Client: My target is a bacterial nuclear transport factor 2 family protein: MKQLLSILVLASFLSSCTQVGENHFEKSEHHFGTVEVGDAKSTAMDAFNDAYIANDMTGQYELFAENAVANVNGVETTPAAMMEGFLQGRNFYTDITNSERVTGTFIIDNGEIYTNTWFTWTGKSNATGVTIDSPVQASFKWENDKVVEVNFLYDSHDYIVNMGAD

The starting design is a 90-residue minibinder: MPDVEDVLGIERVEGPDGMRLRVSYYDPRSGKIHTEYYPADGSTPEEKQDFVNLAKFYFIQWLYEKGAITLKESVEYFRQALLKVAAQQQ

Computed backbone of the complex, before any changes:
């Protein structure tokens, strides 16, 4: 289950070129594009994650298009529900931080724009007292300067085990 | 262990629809060479560097999708790849 969930969530931006059935290389012939760092979209994604760490995401709702979709470990939801769920993590963990975070914007020749971030999430379990860390990959897909799709992928094993349902 | 950033070669080759860039990576876990083909018409040295930068991310994702690396390893490789892009833009 955990490995399957991890595999599914990477299907957003980067996996479109690695999905292979009867296919061939032609579906990847438009891989030209650029990768930028320090750009405005990367700054916006870092601000989103900083708002999460600050436990106040009220200013982040405007980031998303009205009908935007979210996926968290392969489970489809909405950006609002995703953010609510992230904030509820404080019920189970303290001392939450991100470390070694890097963020970049990927501008593809087909017109698609993605901002991707990679970091280590760290939190101390209220139930077990254990400090855990979890690798995280996240992506925003942009249209018209709004996020239309967001994907979060992280290793949920230690997170779930250490939540402690009382 | 060789770094996933080890690009063995970038060559302009003639393909059915015009010139292509052939990018080759050595995958130490399988012992195979992974090859990707990209459109190359009008490529400048800057465009070729942009292409190599992006191809590294596709290769890391391919390794993860195959189960050749873990999520933790992929995040570290993605971080390293992005830091190299940042260094080029200094």
């Amino acid at each position: 289950m955990k490995q399957l969930l991890s595999i599914l969530v990477l299907a957003s931006f980067l996996s479109s070129c690695t999905q292979v059935g009867e296919n061939h290389f032609e579906k990847s012939e438009h891989h030209f594009g650029t990768v930028e760092v320090g750009d405005a979209k990367s700054t916006a994604m870092d601000a989103f994650n900083d708002a999460y760490i600050a436990n106040d995401m009220t200013g982040q709702y405007e980031l998303f298009a009205e009908n935007a979709v979210a996926n968290v470990n392969g489970v489809e939801t909405t950006p609002a529900a995703m953010m609510e769920g992230f904030l509820q993590g404080r019920n189970f963990y303290t001392d939450i931080t991100n470390s070694e975070r890097v963020t970049g914007t990927f501008i593809i020749d087909n017109g698609e724009i993605y901002t991707n971030t990679w970091f280590t999430w760290t939190g101390k379990s209220n139930a077990t007292g254990v400090t855990i860390d979890s690798p995280v990959q996240a992506s925003f897909k942009w249209e018209n300067d709004k996020v239309v799709e967001v994907n979060f992928l992280y290793d949920s094993h230690d997170y779930i085990v250490n939540m402690g349902a009382d | 262990m060789p770094d996933v950033e080890d690009v063995l070669g970038i060559e302009r080759v003639e393909g059915p629809d015009g010139m292509r860039l052939r990018v080759s990576y050595y995958d130490p876990r399988s012992g195979k060479i992974h090859t990707e083909y990209y459109p190359a018409d009008g490529s400048t040295p800057e465009e070729k560097q942009d292409f190599v930068n992006l191809a590294k991310f596709y290769f890391i994702q391919w390794l993860y999708e195959k189960g050749a690396i873990t999520l933790k390893e992929s995040v570290e490789y993605f971080r390293q790849a992005l830091l190299k892009v940042a260094a080029q833009q200094q």

How does it sit?

Consultant: Mainly on two helices. Helix 1 lays L54 and F57 against target F106. Helix 2 sets L71 by target P135 and L153, V75 on target W118, and L82 across target V37, V102 and W118. All structures and outcomes here are computed predictions, not measurements. Each step is compared with the template, the best design so far.

Client: Tell me if D50L, L71E and L82M compromise binding.

Consultant: Yes, predicted binding is severely compromised. The variant cannot be placed reliably, so its contacts are unknown. Glutamate would bring negative charge near target D155, a plausible cost, but no substitution is isolated.

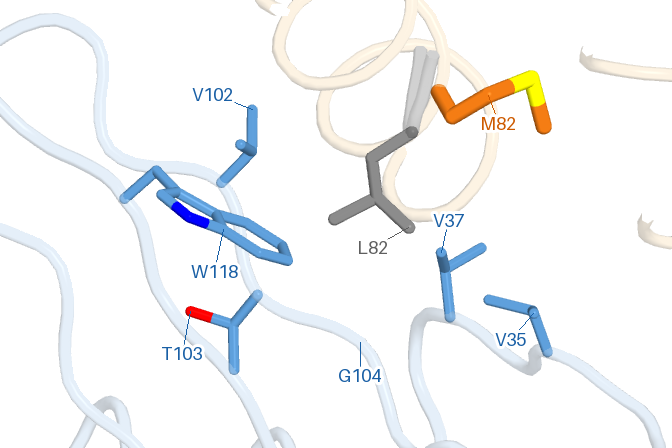
L82M overlaid on the template pose near target V37, V102 and W118, with the old side chain gray, the new orange and target residues blue. Dashes in these pictures mark polar contacts in a single prediction; the text goes by what most predictions agree on, which may be fewer bonds.

Client: Is the Y38Q, Y64F, R79F variant predicted to be the better binder?

Consultant: No, predicted far worse, with no dependable placement. In the template, Y64 meets target L153, and R79 meets target E100 and V102. Removing a positive charge beside that glutamate may contribute.

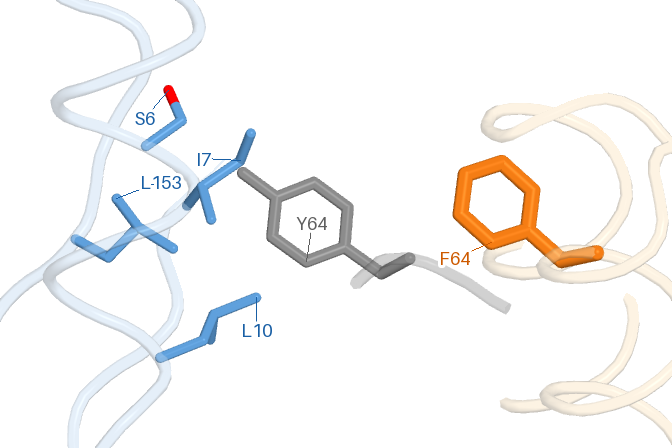
Y64F overlaid on the template pose, near target L10 and L153.

Client: Would F57W, L83A and Q89I hurt how this binder sticks?

Consultant: Yes, they're predicted to hurt badly, leaving its position uncertain. Isoleucine's side chain cannot reproduce Q89's hydrogen bonds to the target backbone at V35 and V37. Tryptophan might crowd target F106 and W118, while alanine offers target V102 less surface.

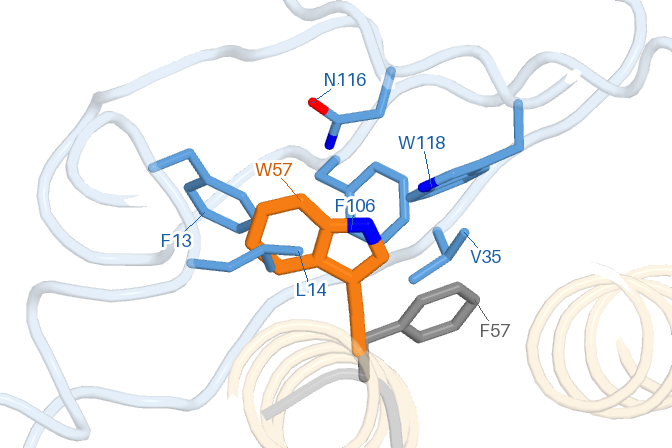
F57W overlaid on the template pose, near target F106 and W118.

Client: Compare the Y38F, W62Y, F78A variant with the template: which binds more tightly?

Consultant: Neither; they look equivalent in the prediction. The binder shifts, position 62 trades target T18 for L14, and F38 has no consistent partner. A78 still reaches target W118, suggesting the ring at 78 is dispensable.

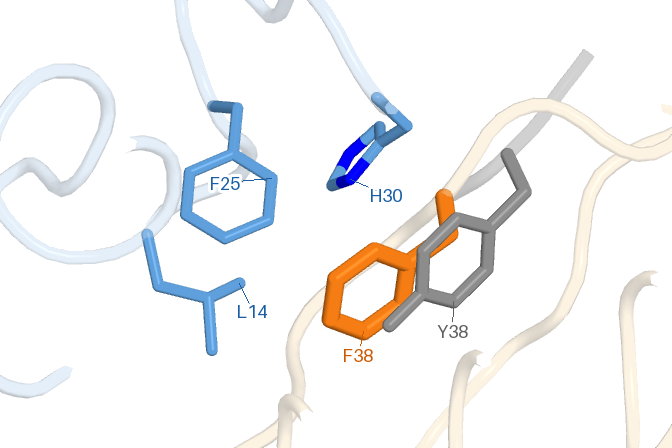
Y38F near target L14, F25 and H30, with the template overlaid on the new pose.

Client: Could you check whether D50A, F51P and L54Y give the target a stronger partner?

Consultant: Yes, a stronger predicted partner, and it becomes the template. Y54 keeps leucine's contacts with target G33 and F106 and adds F32, T34 and V35. P51 stays on target F32, while A50 gives up target T34. The binder shifts, and Y58 and Q61 leave target L14. The broader packing or the removed charge could help, but their effects can't be separated.

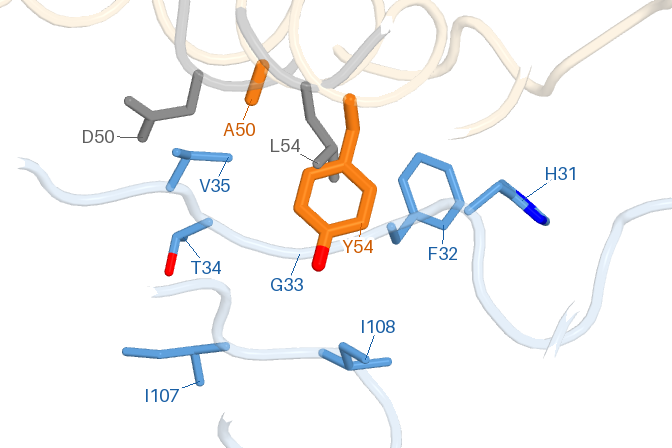
L54Y and D50A beside target F32, G33, T34 and V35.

Client: Any binding benefit from Y58R, K66G and R79A?

Consultant: None. They're a large predicted liability. Position 58 loses target H30 and H31, and position 79 loses target E100. As the binder moves, Y54 also leaves target V35 and F106. Position 66 has no regular partner either way, though glycine could loosen its helix.

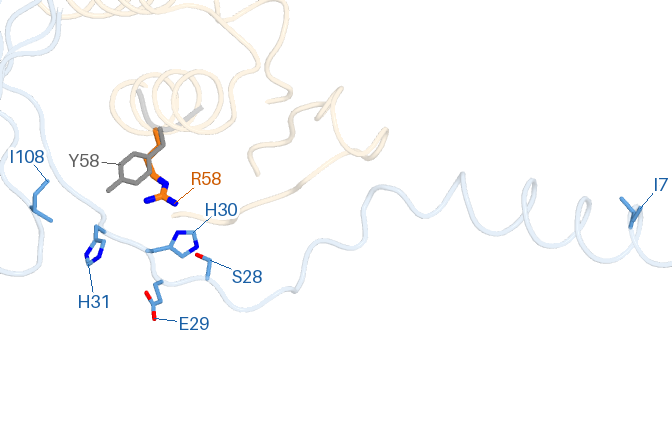
Y58R near target E29, H30 and H31.

Client: Tell me if Q61T, E65K and K72D compromise binding.

Consultant: Yes, modelled binding is compromised. T61 and K65 settle against target L10 and L14, while D72 stays on target P135. In this altered pose, contacts from binder Y54 to target V35, Y58 to H30 and Y64 to L153 disappear, apparently a poor exchange.

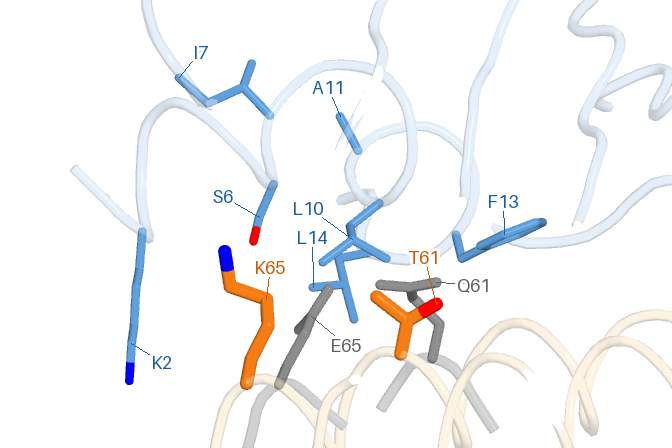
Q61T and E65K near target L10, F13 and L14.

Client: Is the P39V, A50G, E65K variant predicted to bind better?

Consultant: No, predicted much worse. V39 only grazes target F32, where proline rested, and K65 finds no lasting partner. Binder Y58 trades packing on target H30 for a hydrogen bond to H31. Glycine may destabilize helix 1, but the contacts hardly explain so large a drop.

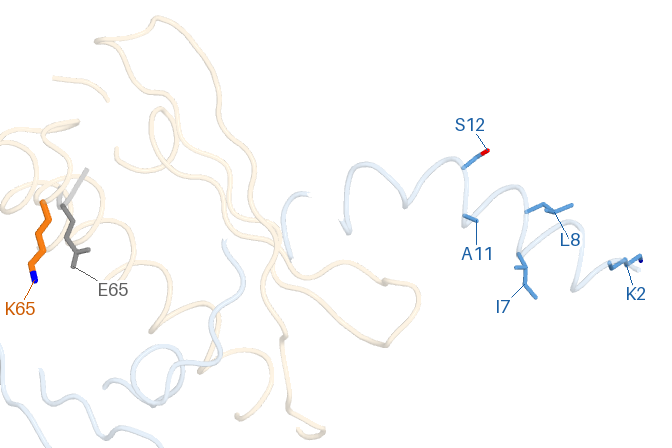
E65K near target I7, L8 and A11.

Client: Would P39A, Y54I and F78A hurt the binder's grip?

Consultant: No, the prediction shows no real effect. A39 only brushes target F32, but I54 retains target G33, V35 and F106, and A78 keeps target W118. Binder Q61 gains a hydrogen bond to target Q137, possibly offsetting lost packing.

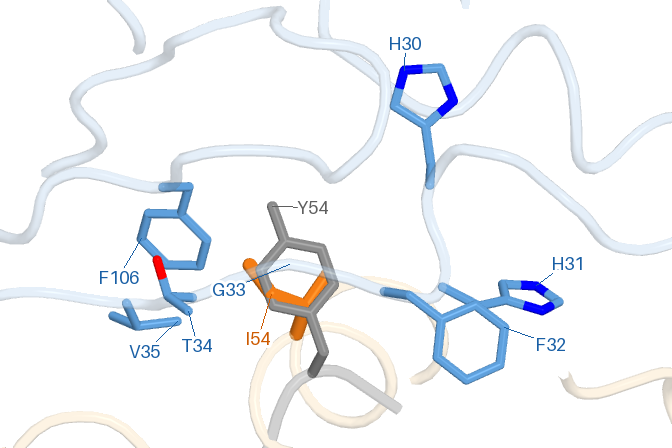
Y54I beside target G33, V35 and F106.

Client: Which binds more tightly, the R20A, Y54S, Q89F variant or the template?

Consultant: Neither; their computed binding is comparable. The binder resettles, with S54 hydrogen bonding to the backbone of target F32. F89 replaces a hydrogen bond with packing against target T34 and V35, and position 20 stays outside the interface. The new interactions seem to compensate for the old.

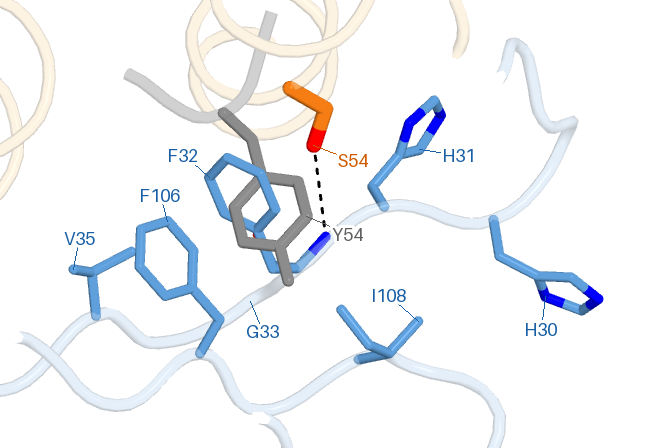
Y54S beside target H31, F32 and G33.

Client: Could you check whether F57W, L82T and V85I make a stronger partner?

Consultant: No, a far weaker one is predicted. L82 spans target V37, V102, T103, G104, F106 and W118, whereas T82 reaches only V102. W57 keeps its partners and I85 adds target V37, so the smaller, polar threonine is the likeliest suspect, although tryptophan's bulk could also matter.

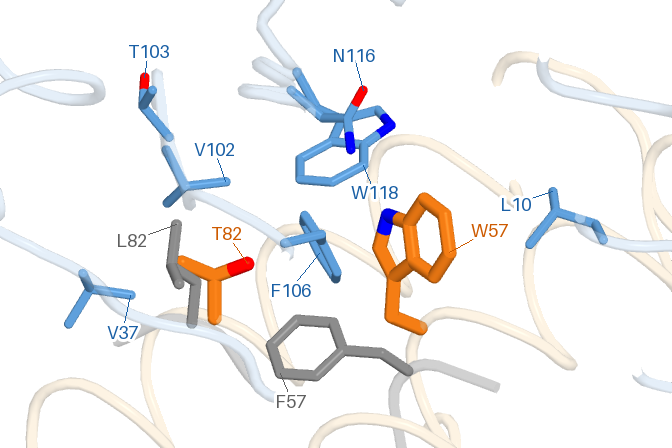
L82T and F57W near target V102, F106 and W118.

Client: Any benefit from E36Q, Y64D and V75W?

Consultant: None; predicted binding falls. W75 makes wider contact, including hydrogen bonds to the target backbone at F119 and V136, while Q36 merely skims target E22. But D64 loses target L153, and the displaced binder gives up contacts from Y54 to target F106, F57 to W118 and L71 to P135. A local gain can come with losses elsewhere.

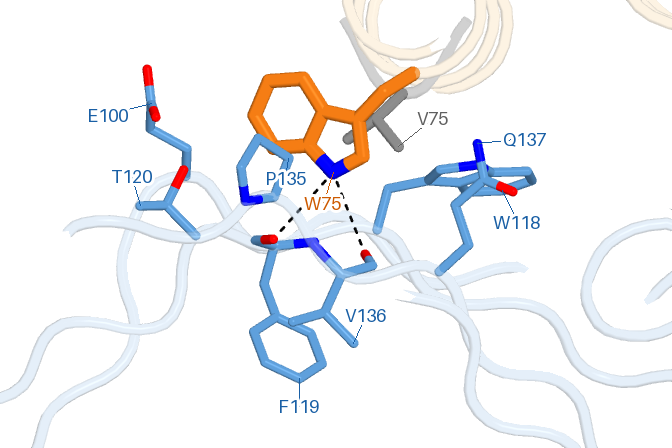
V75W among target W118, F119, P135 and V136.

Client: Tell me if Q61R, V75Y and L83I compromise binding.

Consultant: Yes, binding is expected to suffer. Y75 hydrogen bonds to the backbone of target Q137, R61 meets target L10 and L14, and I83 nearly leaves target V102. Binder L71 loses target P135 and L153, suggesting that a ring at 75 displaces its neighbors.

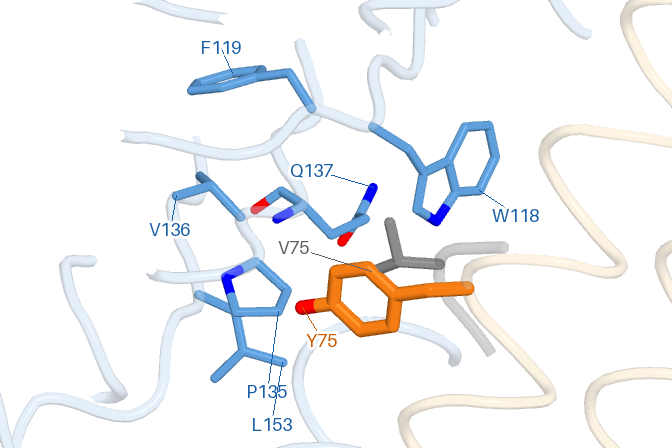
V75Y beside target W118, P135 and Q137.

Client: Is the Y38Q, D41Q, V75L variant predicted to be better?

Consultant: No, predicted worse. L75 adds target F119 and V136, Q38 meets target H31, and Q41 grazes target F32. Along helix 2, however, R79 loses target E100 and A86 loses target V37. Even modest extra bulk at 75 may unsettle that helix.

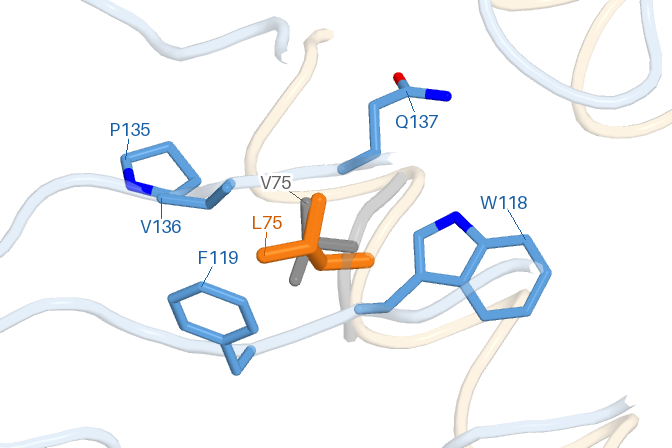
V75L beside target W118, F119, P135 and V136.

Client: Would L71N, V85Y and Q89K hurt how it sticks?

Consultant: Yes, they're predicted to hurt greatly, and no trustworthy pose emerges. Asparagine would put a polar group where leucine covers target P135 and L153. The other substitutions alter both V85's packing and Q89's hydrogen bond at target V35, so blame is uncertain.

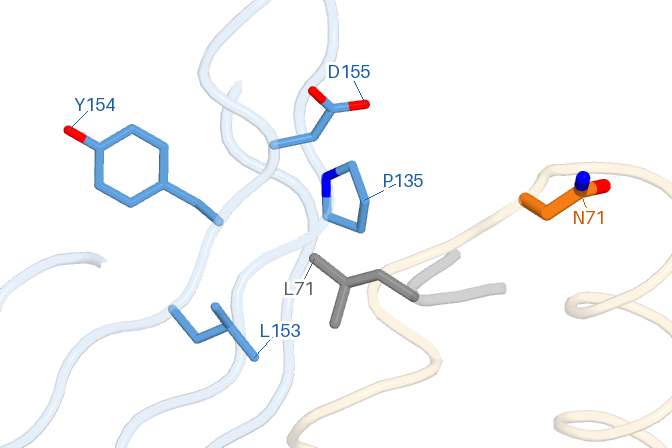
L71N overlaid on the template pose, near target P135, L153, Y154 and D155.

Client: Compare the P51A, Y54L, W62Y variant with the template: which binds more tightly?

Consultant: The variant is predicted to, and it becomes the template. A51 keeps target F32, L54 covers target F32, G33 and F106, and position 62 has no stable contact before or after. Binder Q89 regains its hydrogen bond to the backbone of target V37. Alanine may suit helix 1 better than proline, but the contacts don't establish the cause.

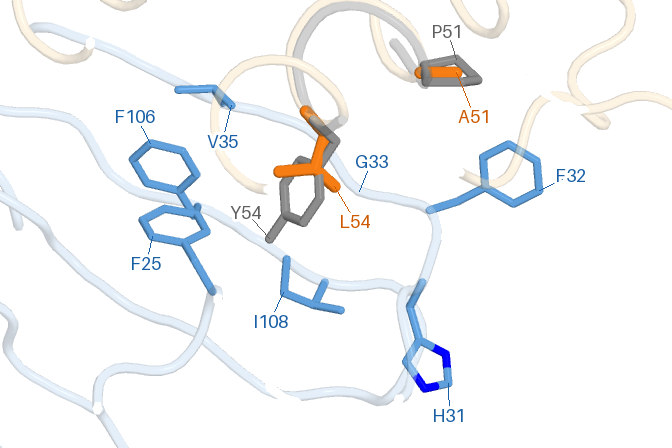
Y54L and P51A near target F32, G33 and F106.

Client: Which design is best overall?

Consultant: That latest template: MPDVEDVLGIERVEGPDGMRLRVSYYDPRSGKIHTEYYPADGSTPEEKQAAVNLAKFYFIQYLYEKGAITLKESVEYFRQALLKVAAQQQ

It differs from the start by D50A, F51A and W62Y, with leucine restored at 54. Its predicted binding is far better than the start's, and its interface is modelled with confidence. Binder F57, Y58 and F78 gather around target F25, and binder Q61 hydrogen bonds to target N23 and Q137.

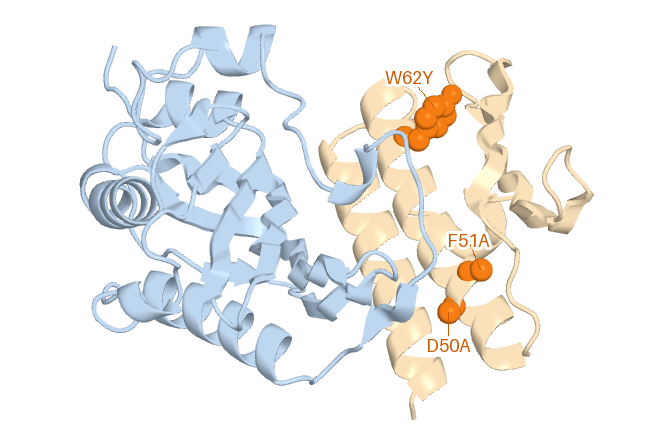
The final complex, with the target pale blue, the binder pale orange and the D50A, F51A and W62Y side chains as orange spheres.

Client: So what does this target want from a binder?

Consultant: The predictions favor closely fitted, mostly hydrophobic side chains against its strands, though grouped substitutions make each preference an inference. On helix 2, that means leucine at 71 for target P135 and L153, compact valine at 75 for target W118, and leucine at 82 for the patch around target V102. Arginine at 79 complements target E100, and glutamine at 89 can bond to the target backbone.

On helix 1, they favor alanines at 50 and 51, phenylalanine at 57, tyrosines at 58 and 64, and glutamine at 61. Position 54 accepts varied side chains, with leucine in the best design, and 78 tolerates alanine. They argue against polar residues at 71 or 82, tryptophan at 57, glycine within helix 1, and enlarging 75, even when that adds contacts.